Mutational analysis of a minibinder against a pyridoxamine 5'-phosphate oxidase domain protein

The target is a pyridoxamine 5'-phosphate oxidase N-terminal domain-containing protein from the Parcubacteria group.

Target sequence: MNTQIQALLDKENVGVLSVLLPDGSPHVSAMHYSYSAEPFRIFVQTALPTNKTWHFERDGDTVKGAFVVGLSENDWVTLQVRGDVSLVRDPARLEEITKIHYAKFPHAEEYRDSGNVFLEIVPNWSRYSDFKTKPKTVIRHIGE

Starting binder sequence: DDDDDDDDDFDRAFRLAQEVLEAVLAKYDDDDDLDVSMSPFLYETPDGMTLTFRFEFRRGGKTSVFEIEFFWDRDRDRS

The two are predicted to dock like this:
């Protein structure tokens, strides 16, 4: 992963996740996130029931989603991500993800057993933009 | 007309791209199963000029694409 992208992801705490609902409408939420660099993955902890808002429980399937980081009007740096969003069910994978997430957000661990779940975003497209530099820089990644 | 001979922005973009290319190649230097190609292209848009470096990473029939794009606004960012 590019070091400028890692610097953005390390600096920021909040991103916006969008997923498609069954009726085709988008659902958008601001969330704390964590990530892994290799492979690139984004993780969010949420209290929302998946079968009412996101349709993971019935099929165990992924949904199409998008994620954006870099919401500061002063920084002019953003990362846009498209990919598959899934509920983390595997205990071994959950252990890996919670280790990463609670290292970034130690206080979030007190909600570990309160019905919260983890979602994993698996990117297949991303666009990093830095518009404060000259020349302006865009970094795109397509594929896994 | 000295502004027409100014290569500083292009030279800077190519140097940055070369540094990125070297870093990418160094990171994957000992991966014999990975095939990496890089293709540069330059074109003008109504809003400015774009220099794009496209890297293709190929392993076992899978391909991923990584692009670094530099964009100069036409005559708006002089200062």
């Amino acid at each position: 992963m590019n070091t400028q992208i890692q610097a953005l992801l390390d600096k920021e705490n909040v991103g916006v996740l969008s997923v498609l609902l069954p009726d085709g409408s988008p659902h958008v939420s601001a969330m704390h996130y964590s990530y892994s660099a290799e492979p690139f993955r984004i993780f969010v902890q949420t209290a929302l029931p998946t079968n009412k808002t996101w349709h993971f429980e019935r099929d165990g399937d992924t949904v199409k989603g998008a994620f954006v980081v870099g919401l500061s009007e002063n920084d002019w740096v953003t990362l846009q991500v498209r990919g598959d969003v899934s509920l983390v069910r595997d205990p071994a994978r959950l252990e890996e993800i919670t280790k990463i997430h609670y290292a970034k957000f130690p206080h979030a661990e007190e909600y570990r057993d309160s019905g919260n779940v983890f979602l994993e975003i698996v990117p297949n497209w991303s666009r990093y933009s830095d518009f404060k530099t000259k020349p302006k820089t865009v970094i795109r990644h397509i594929g896994e | 007309d000295d502004d027409d001979d100014d290569d500083d922005d292009f030279d800077r973009a190519f140097r940055l791209a070369q540094e990125v290319l070297e870093a990418v190649l160094a990171k994957y230097d000992d991966d014999d199963d990975l095939d990496v190609s890089m293709s540069p292209f330059l074109y003008e848009t109504p809003d400015g000029m774009t220099l794009t470096f496209r890297f293709e990473f190929r392993r076992g029939g899978k391909t991923s694409v990584f692009e670094i794009e530099f964009f100069w606004d036409r005559d708006r960012d002089r200062s």

All structures and changes in binding described here are computed predictions, not laboratory measurements.

1. Following E67K and D73N, the complex is predicted to be less stable than with the starting design, which remains the incumbent. Both positions lie on binder strand 3. Originally, E67 forms a backbone hydrogen bond and a salt bridge with target R140, while D73 forms a salt bridge with target K136. The variant cannot be placed reliably, so its contacts are unknown. Lysine may be repelled by R140, and asparagine has no charge to offer K136, but the two effects cannot be separated.

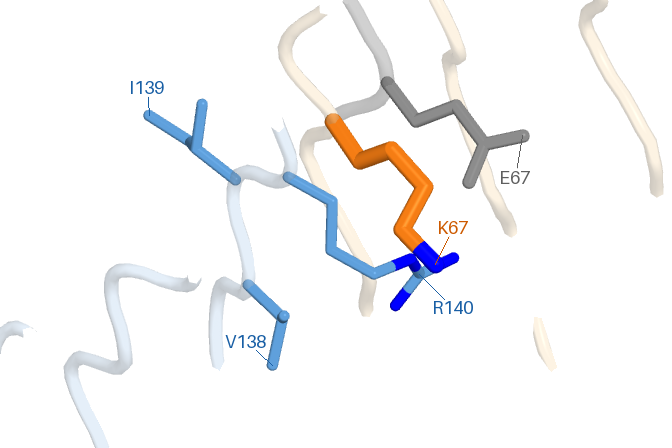
E67K near target V138, I139 and R140, with the variant overlaid on the earlier design's pose, the old side chain gray, the new one orange and target residues blue. Dashes in these pictures mark polar contacts in a single prediction; the text follows the consensus of the predictions, so the two can differ.

2. After D77E and R78G, the binder is expected to match the incumbent in affinity, and neither mutation is kept. In this binder loop, D77 rests against target K134 and R78 only grazes it. Neither replacement holds a lasting contact, which suggests that these associations contribute little.

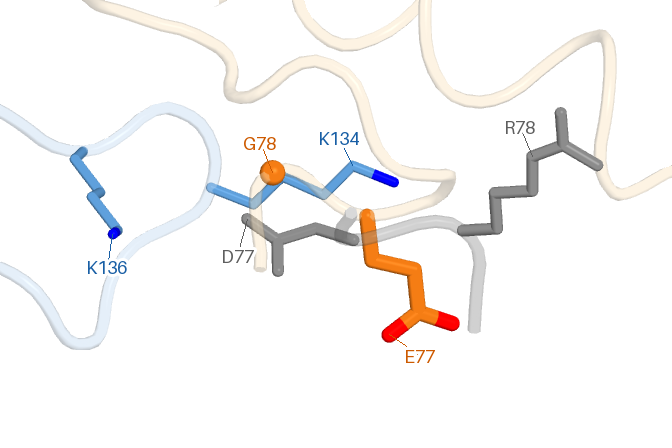
D77E and R78G with target K134 and K136.

3. The modelled effect of K27Y, S64E and I68N is to reduce binding, so the incumbent stands. Beforehand, K27 on binder helix 1 forms a salt bridge with target E38. On strand 3, S64 brushes target I142, G143 and E144, and I68 lies against target I139. No dependable arrangement emerges for the variant. Losing a charge pair, bringing an acid near E144 and setting a polar amide against a hydrophobic residue are all plausible causes.

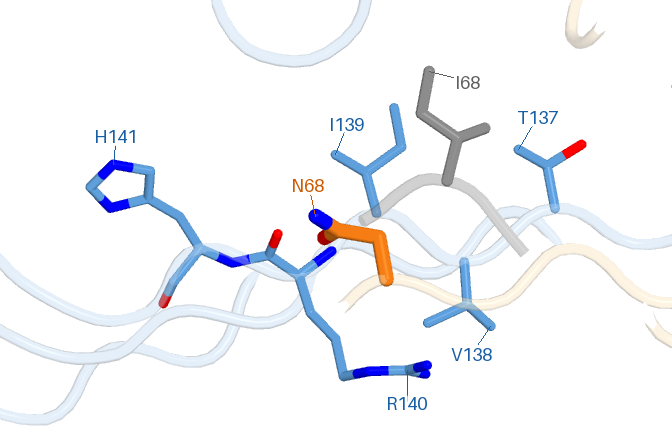
I68N near target T137, V138, I139, R140 and H141, with the variant overlaid on the earlier design's pose.

4. Following F66Y, the predicted complex is more stable, and this variant becomes the incumbent. On binder strand 3, phenylalanine packs against target I139 and H141. Tyrosine gives up the I139 contact but stays against H141 and hydrogen-bonds to it, as binder S64 now also does. The gain belongs to this mutation alone, probably because a hydroxyl-bearing ring suits histidine, which is both aromatic and polar.

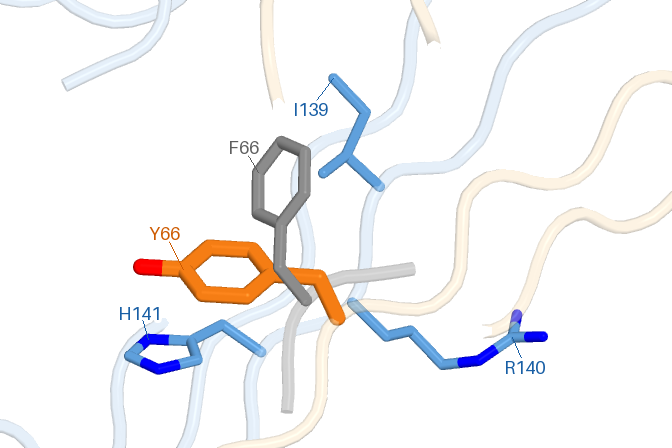
F66Y with target I139, R140 and H141.

5. After L16I and V65I, the binder shows a predicted gain in affinity, and both are carried forward. On binder helix 1, L16 lies against target I139, whereas I16 only skims target N2, Q4 and I139. On strand 3, I65 preserves the backbone hydrogen bond that valine makes with target I142. These contacts do not explain the improvement.

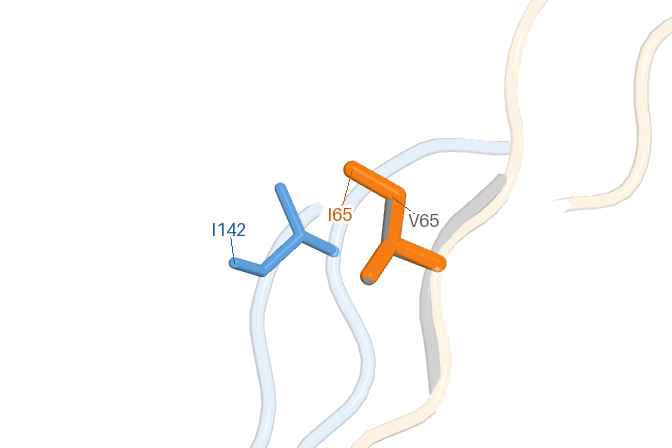
V65I with target I142.

6. What Y66W, E69Q and F71Y do, according to the prediction, is reduce binding sharply, and all are discarded. In the incumbent's strand 3, Y66 packs against and hydrogen-bonds to target H141. E69 pairs with the backbone of target V138 and forms a salt bridge with target R140, while F71 engages target K136 through both backbone and ring. The variant's position on the target is uncertain. Tryptophan may be too bulky, glutamine lacks the charge that complements R140, and a hydroxyl at 71 may fit poorly, but no single cause is isolated.

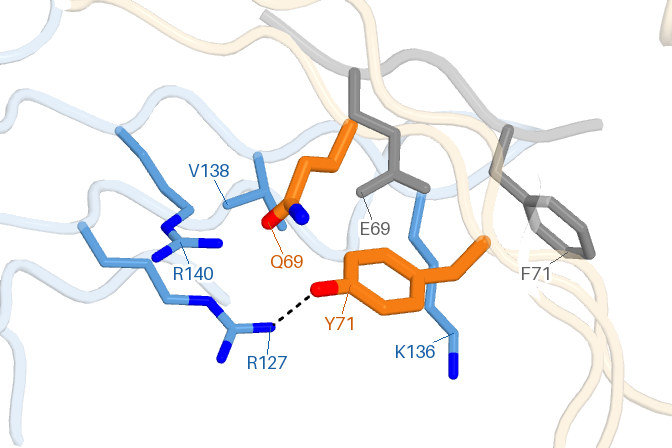
E69Q and F71Y with target R127, K136, V138 and R140.

7. Following E67A and R76E, the computed complex is about equally stable, and the incumbent is retained. On binder strand 3, A67 loses the salt bridge with target R140 but keeps the backbone hydrogen bond and rests against that residue. In the binder loop, R76 sits near the like-charged target K134, whereas E76 has no persistent partner. Either the salt bridge is dispensable or relief of repulsion offsets its loss. Variant 1 therefore need not have suffered simply from losing the acid at 67.

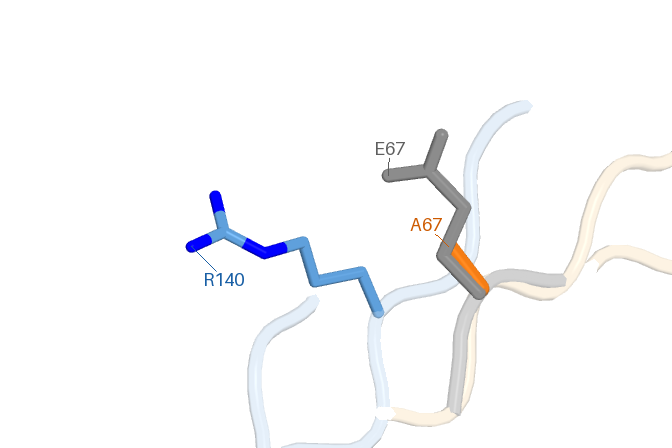
E67A with target R140.

8. After D9Q and R76P, the binder is predicted to gain affinity over the incumbent and replaces it. On binder helix 1, Q9 lies against target K134 and P135, as aspartate did. Proline removes the loop's positive charge beside K134 and makes no regular contact itself. Elsewhere, binder R12 gains a salt bridge with target D130, and binder W72 loses its packing against K134. Reduced repulsion may help, but variant 7 also removed R76 without net benefit, so the cause remains open.

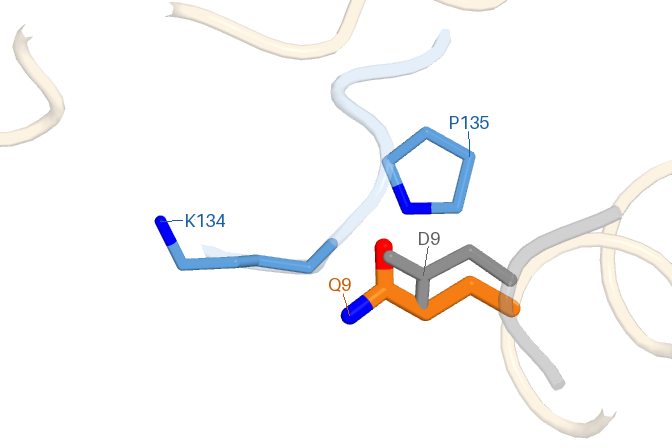
D9Q with target K134 and P135.

9. The computed effect of D4E, F41S and T63V is to boost binding, and all three are adopted. On binder helix 1, E4 just reaches target K134, where aspartate had no stable contact. Position 41 on strand 1 engages the target neither before nor after, and position 63 on strand 3 still only grazes target I142 and G143. Binder R12 exchanges its contacts with target D130 and T133 for a hydrogen bond to the K134 backbone. The benefit may thus be indirect.

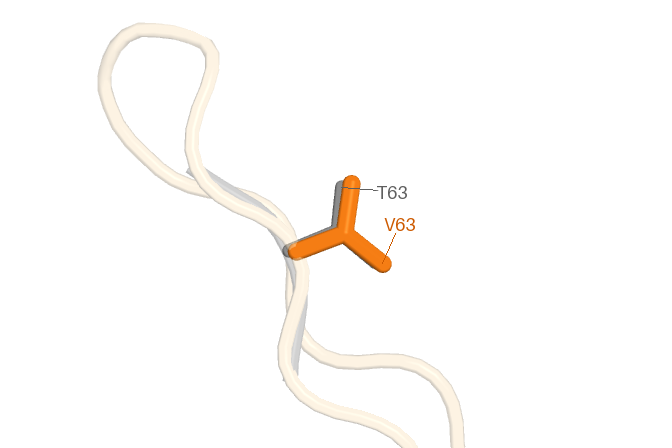
T63V, with no target residue close enough to be drawn.

10. Following R74K, the predicted stability of the complex is essentially unchanged, and the mutation is not kept. This binder loop position retains its positive charge, and neither side chain consistently meets the target.

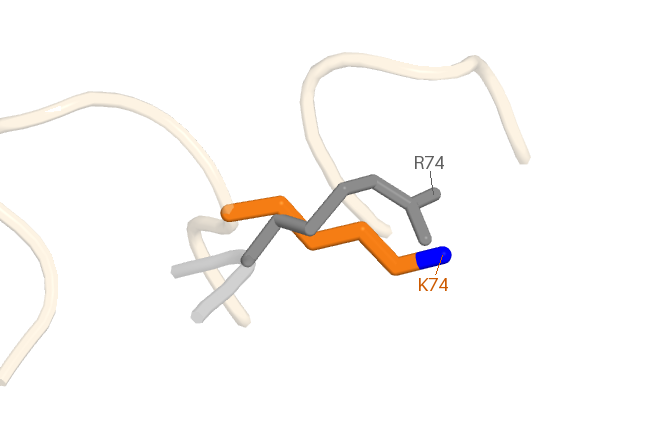
R74K, with no target residue near enough to show.

11. After A23N and W72I, the binder shows a modelled gain in affinity, giving a new incumbent. On binder helix 1, A23 scarcely reaches target M1, whereas N23 hydrogen-bonds to its backbone. On strand 3, the packing of W72 against target P135 dwindles to a light touch with isoleucine, and binder D73 switches its salt bridge from target K136 to K134. An amide suits an exposed backbone at the target's N-terminus and may account for the gain, although it is not tested alone.

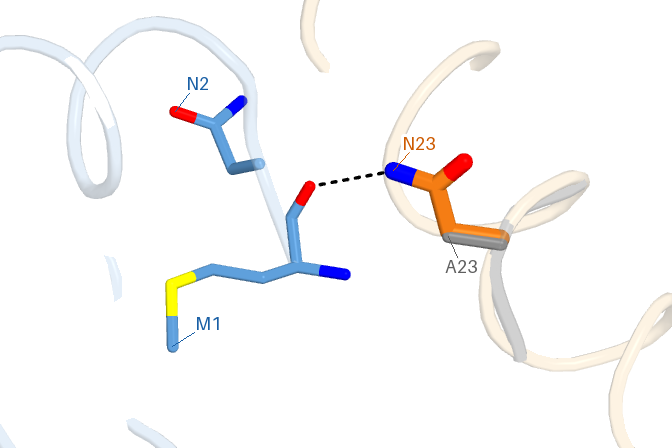
A23N with target M1 and N2.

12. What D11R and G60R do, in the prediction, is leave binding much as it was, so neither is retained. Position 11 on binder helix 1 and position 60 in a loop have no sustained target contact in either form. Binder I72 settles against target P135, without evident benefit.

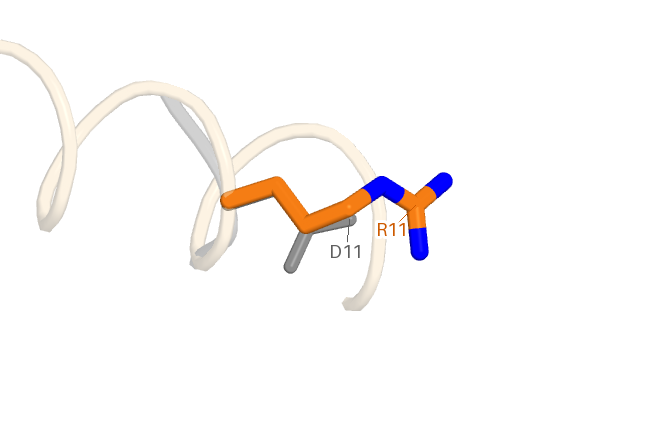
D11R, with no target residue close enough to be drawn.

13. Following S37T, D47T and M49A, the complex is predicted to be far less stable, and the incumbent stands. These positions, on binder strand 1, a loop and strand 2 respectively, make no lasting target contact before or after. However, binder E19 loses its packing against target N2 and its hydrogen bonds to N2 and the T3 backbone. New packing of binder Y66 against target I139 and binder F71 against target V138 does not compensate. The mutations may disturb the fold that positions helix 1.

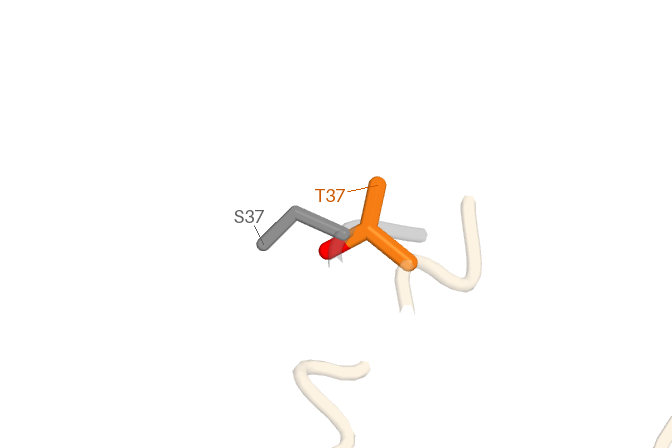
S37T, with no target residue near enough to show.

14. After D32P and R54H, the binder is expected to be on a par with the incumbent in affinity, and both are set aside. Neither the binder loop at 32 nor strand 2 at 54 steadily engages the target, with the old residues or the new.

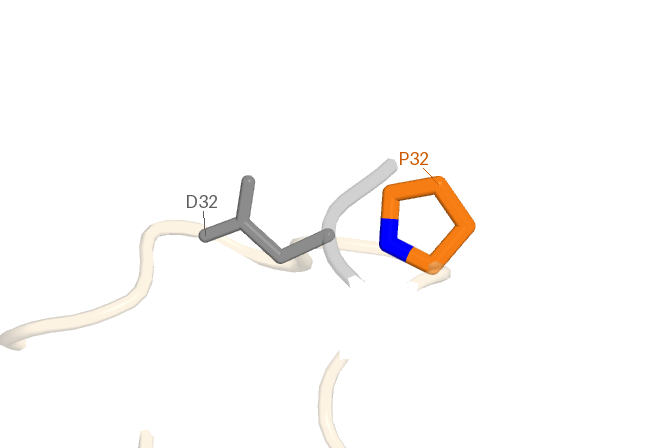
D32P, with no target residue close enough to be drawn.

15. The modelled effect of R74K, now applied to the newer incumbent, is to leave binding about the same, and it is again dropped. As in variant 10, neither basic residue in this binder loop finds a regular target partner.

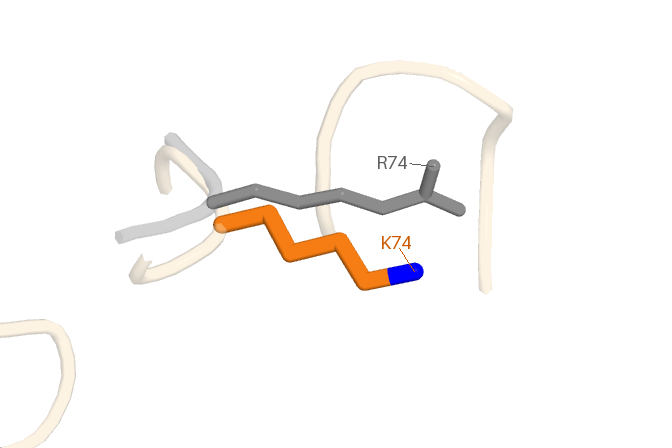
R74K, with no target residue in drawing range.

16. Following D32P alone, the computed complex is about equally stable, and the incumbent is unchanged. Neither aspartate nor proline in this binder loop holds a target contact, in agreement with variant 14.

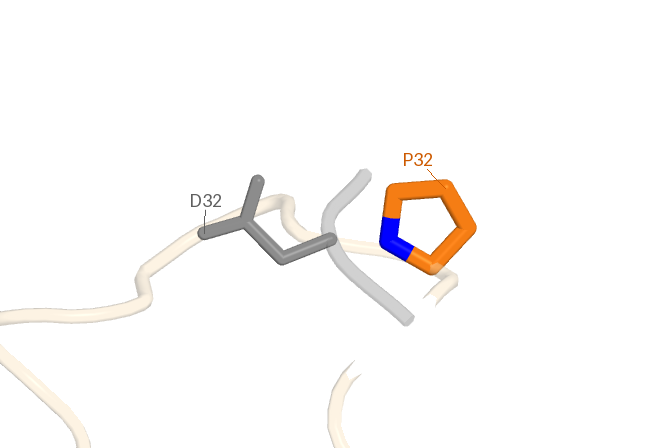
D32P, with no target residue near enough to show.

The best design overall is variant 11, which carries D4E, D9Q, L16I, A23N, F41S, T63V, V65I, F66Y, W72I and R76P. It is predicted to bind far better than the starting design, and its interface is modelled with confidence.

Final binder sequence: DDDEDDDDQFDRAFRIAQEVLENVLAKYDDDDDLDVSMSPSLYETPDGMTLTFRFEFRRGGKVSIYEIEFFIDRDPDRS

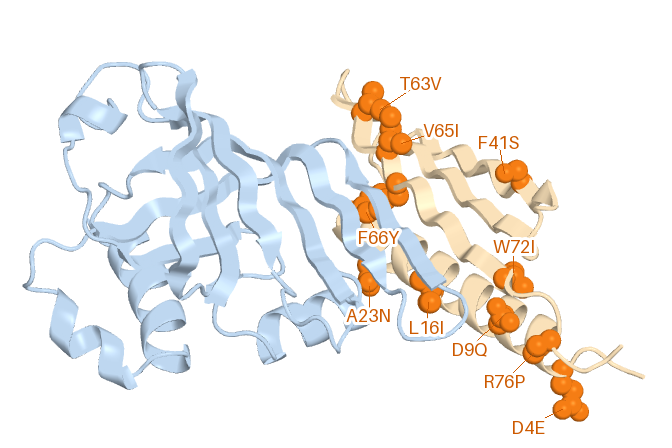
The whole final complex, with the target pale blue, the binder pale orange and side chains that differ from the start as orange spheres.

For this target, the predictions favor a binder strand that pairs with the target's C-terminal strand, using the backbones of binder 65, 67, 69 and 71 against target I142, R140, V138 and K136. Tyrosine at binder 66, beside target H141, is the only individually established gain, and binder S64 supplies a hydrogen bond to the same histidine. The favored design also places hydrophobic I68 against target I139, aromatic F70 against target P135 and T137, and aromatic F71 against target F131 and K136. Acids at binder 69 and 73 complement target R140 and K134, while the acid at 67 appears less important.

On binder helix 1, the predictions favor polar side chains that reach the target's ends: E19 and N23 hydrogen-bond to the target's first residues, and R12 to the backbone of target K134. Binder Q9 packs against target K134 and P135, binder I16 packs against target Q4, and basic K27 pairs with target E38.

The predictions argue against positive charge facing the target's basic residues, against removing the charges at binder 27, 69 or 73, and against polarity at 68 or extra bulk at 66 and 71, although each warning rests on combined mutations. Substitutions at binder 11, 32, 54, 60 and 74 make little predicted difference, but the joint change at 37, 47 and 49 shows that positions without target contacts cannot be assumed free to vary.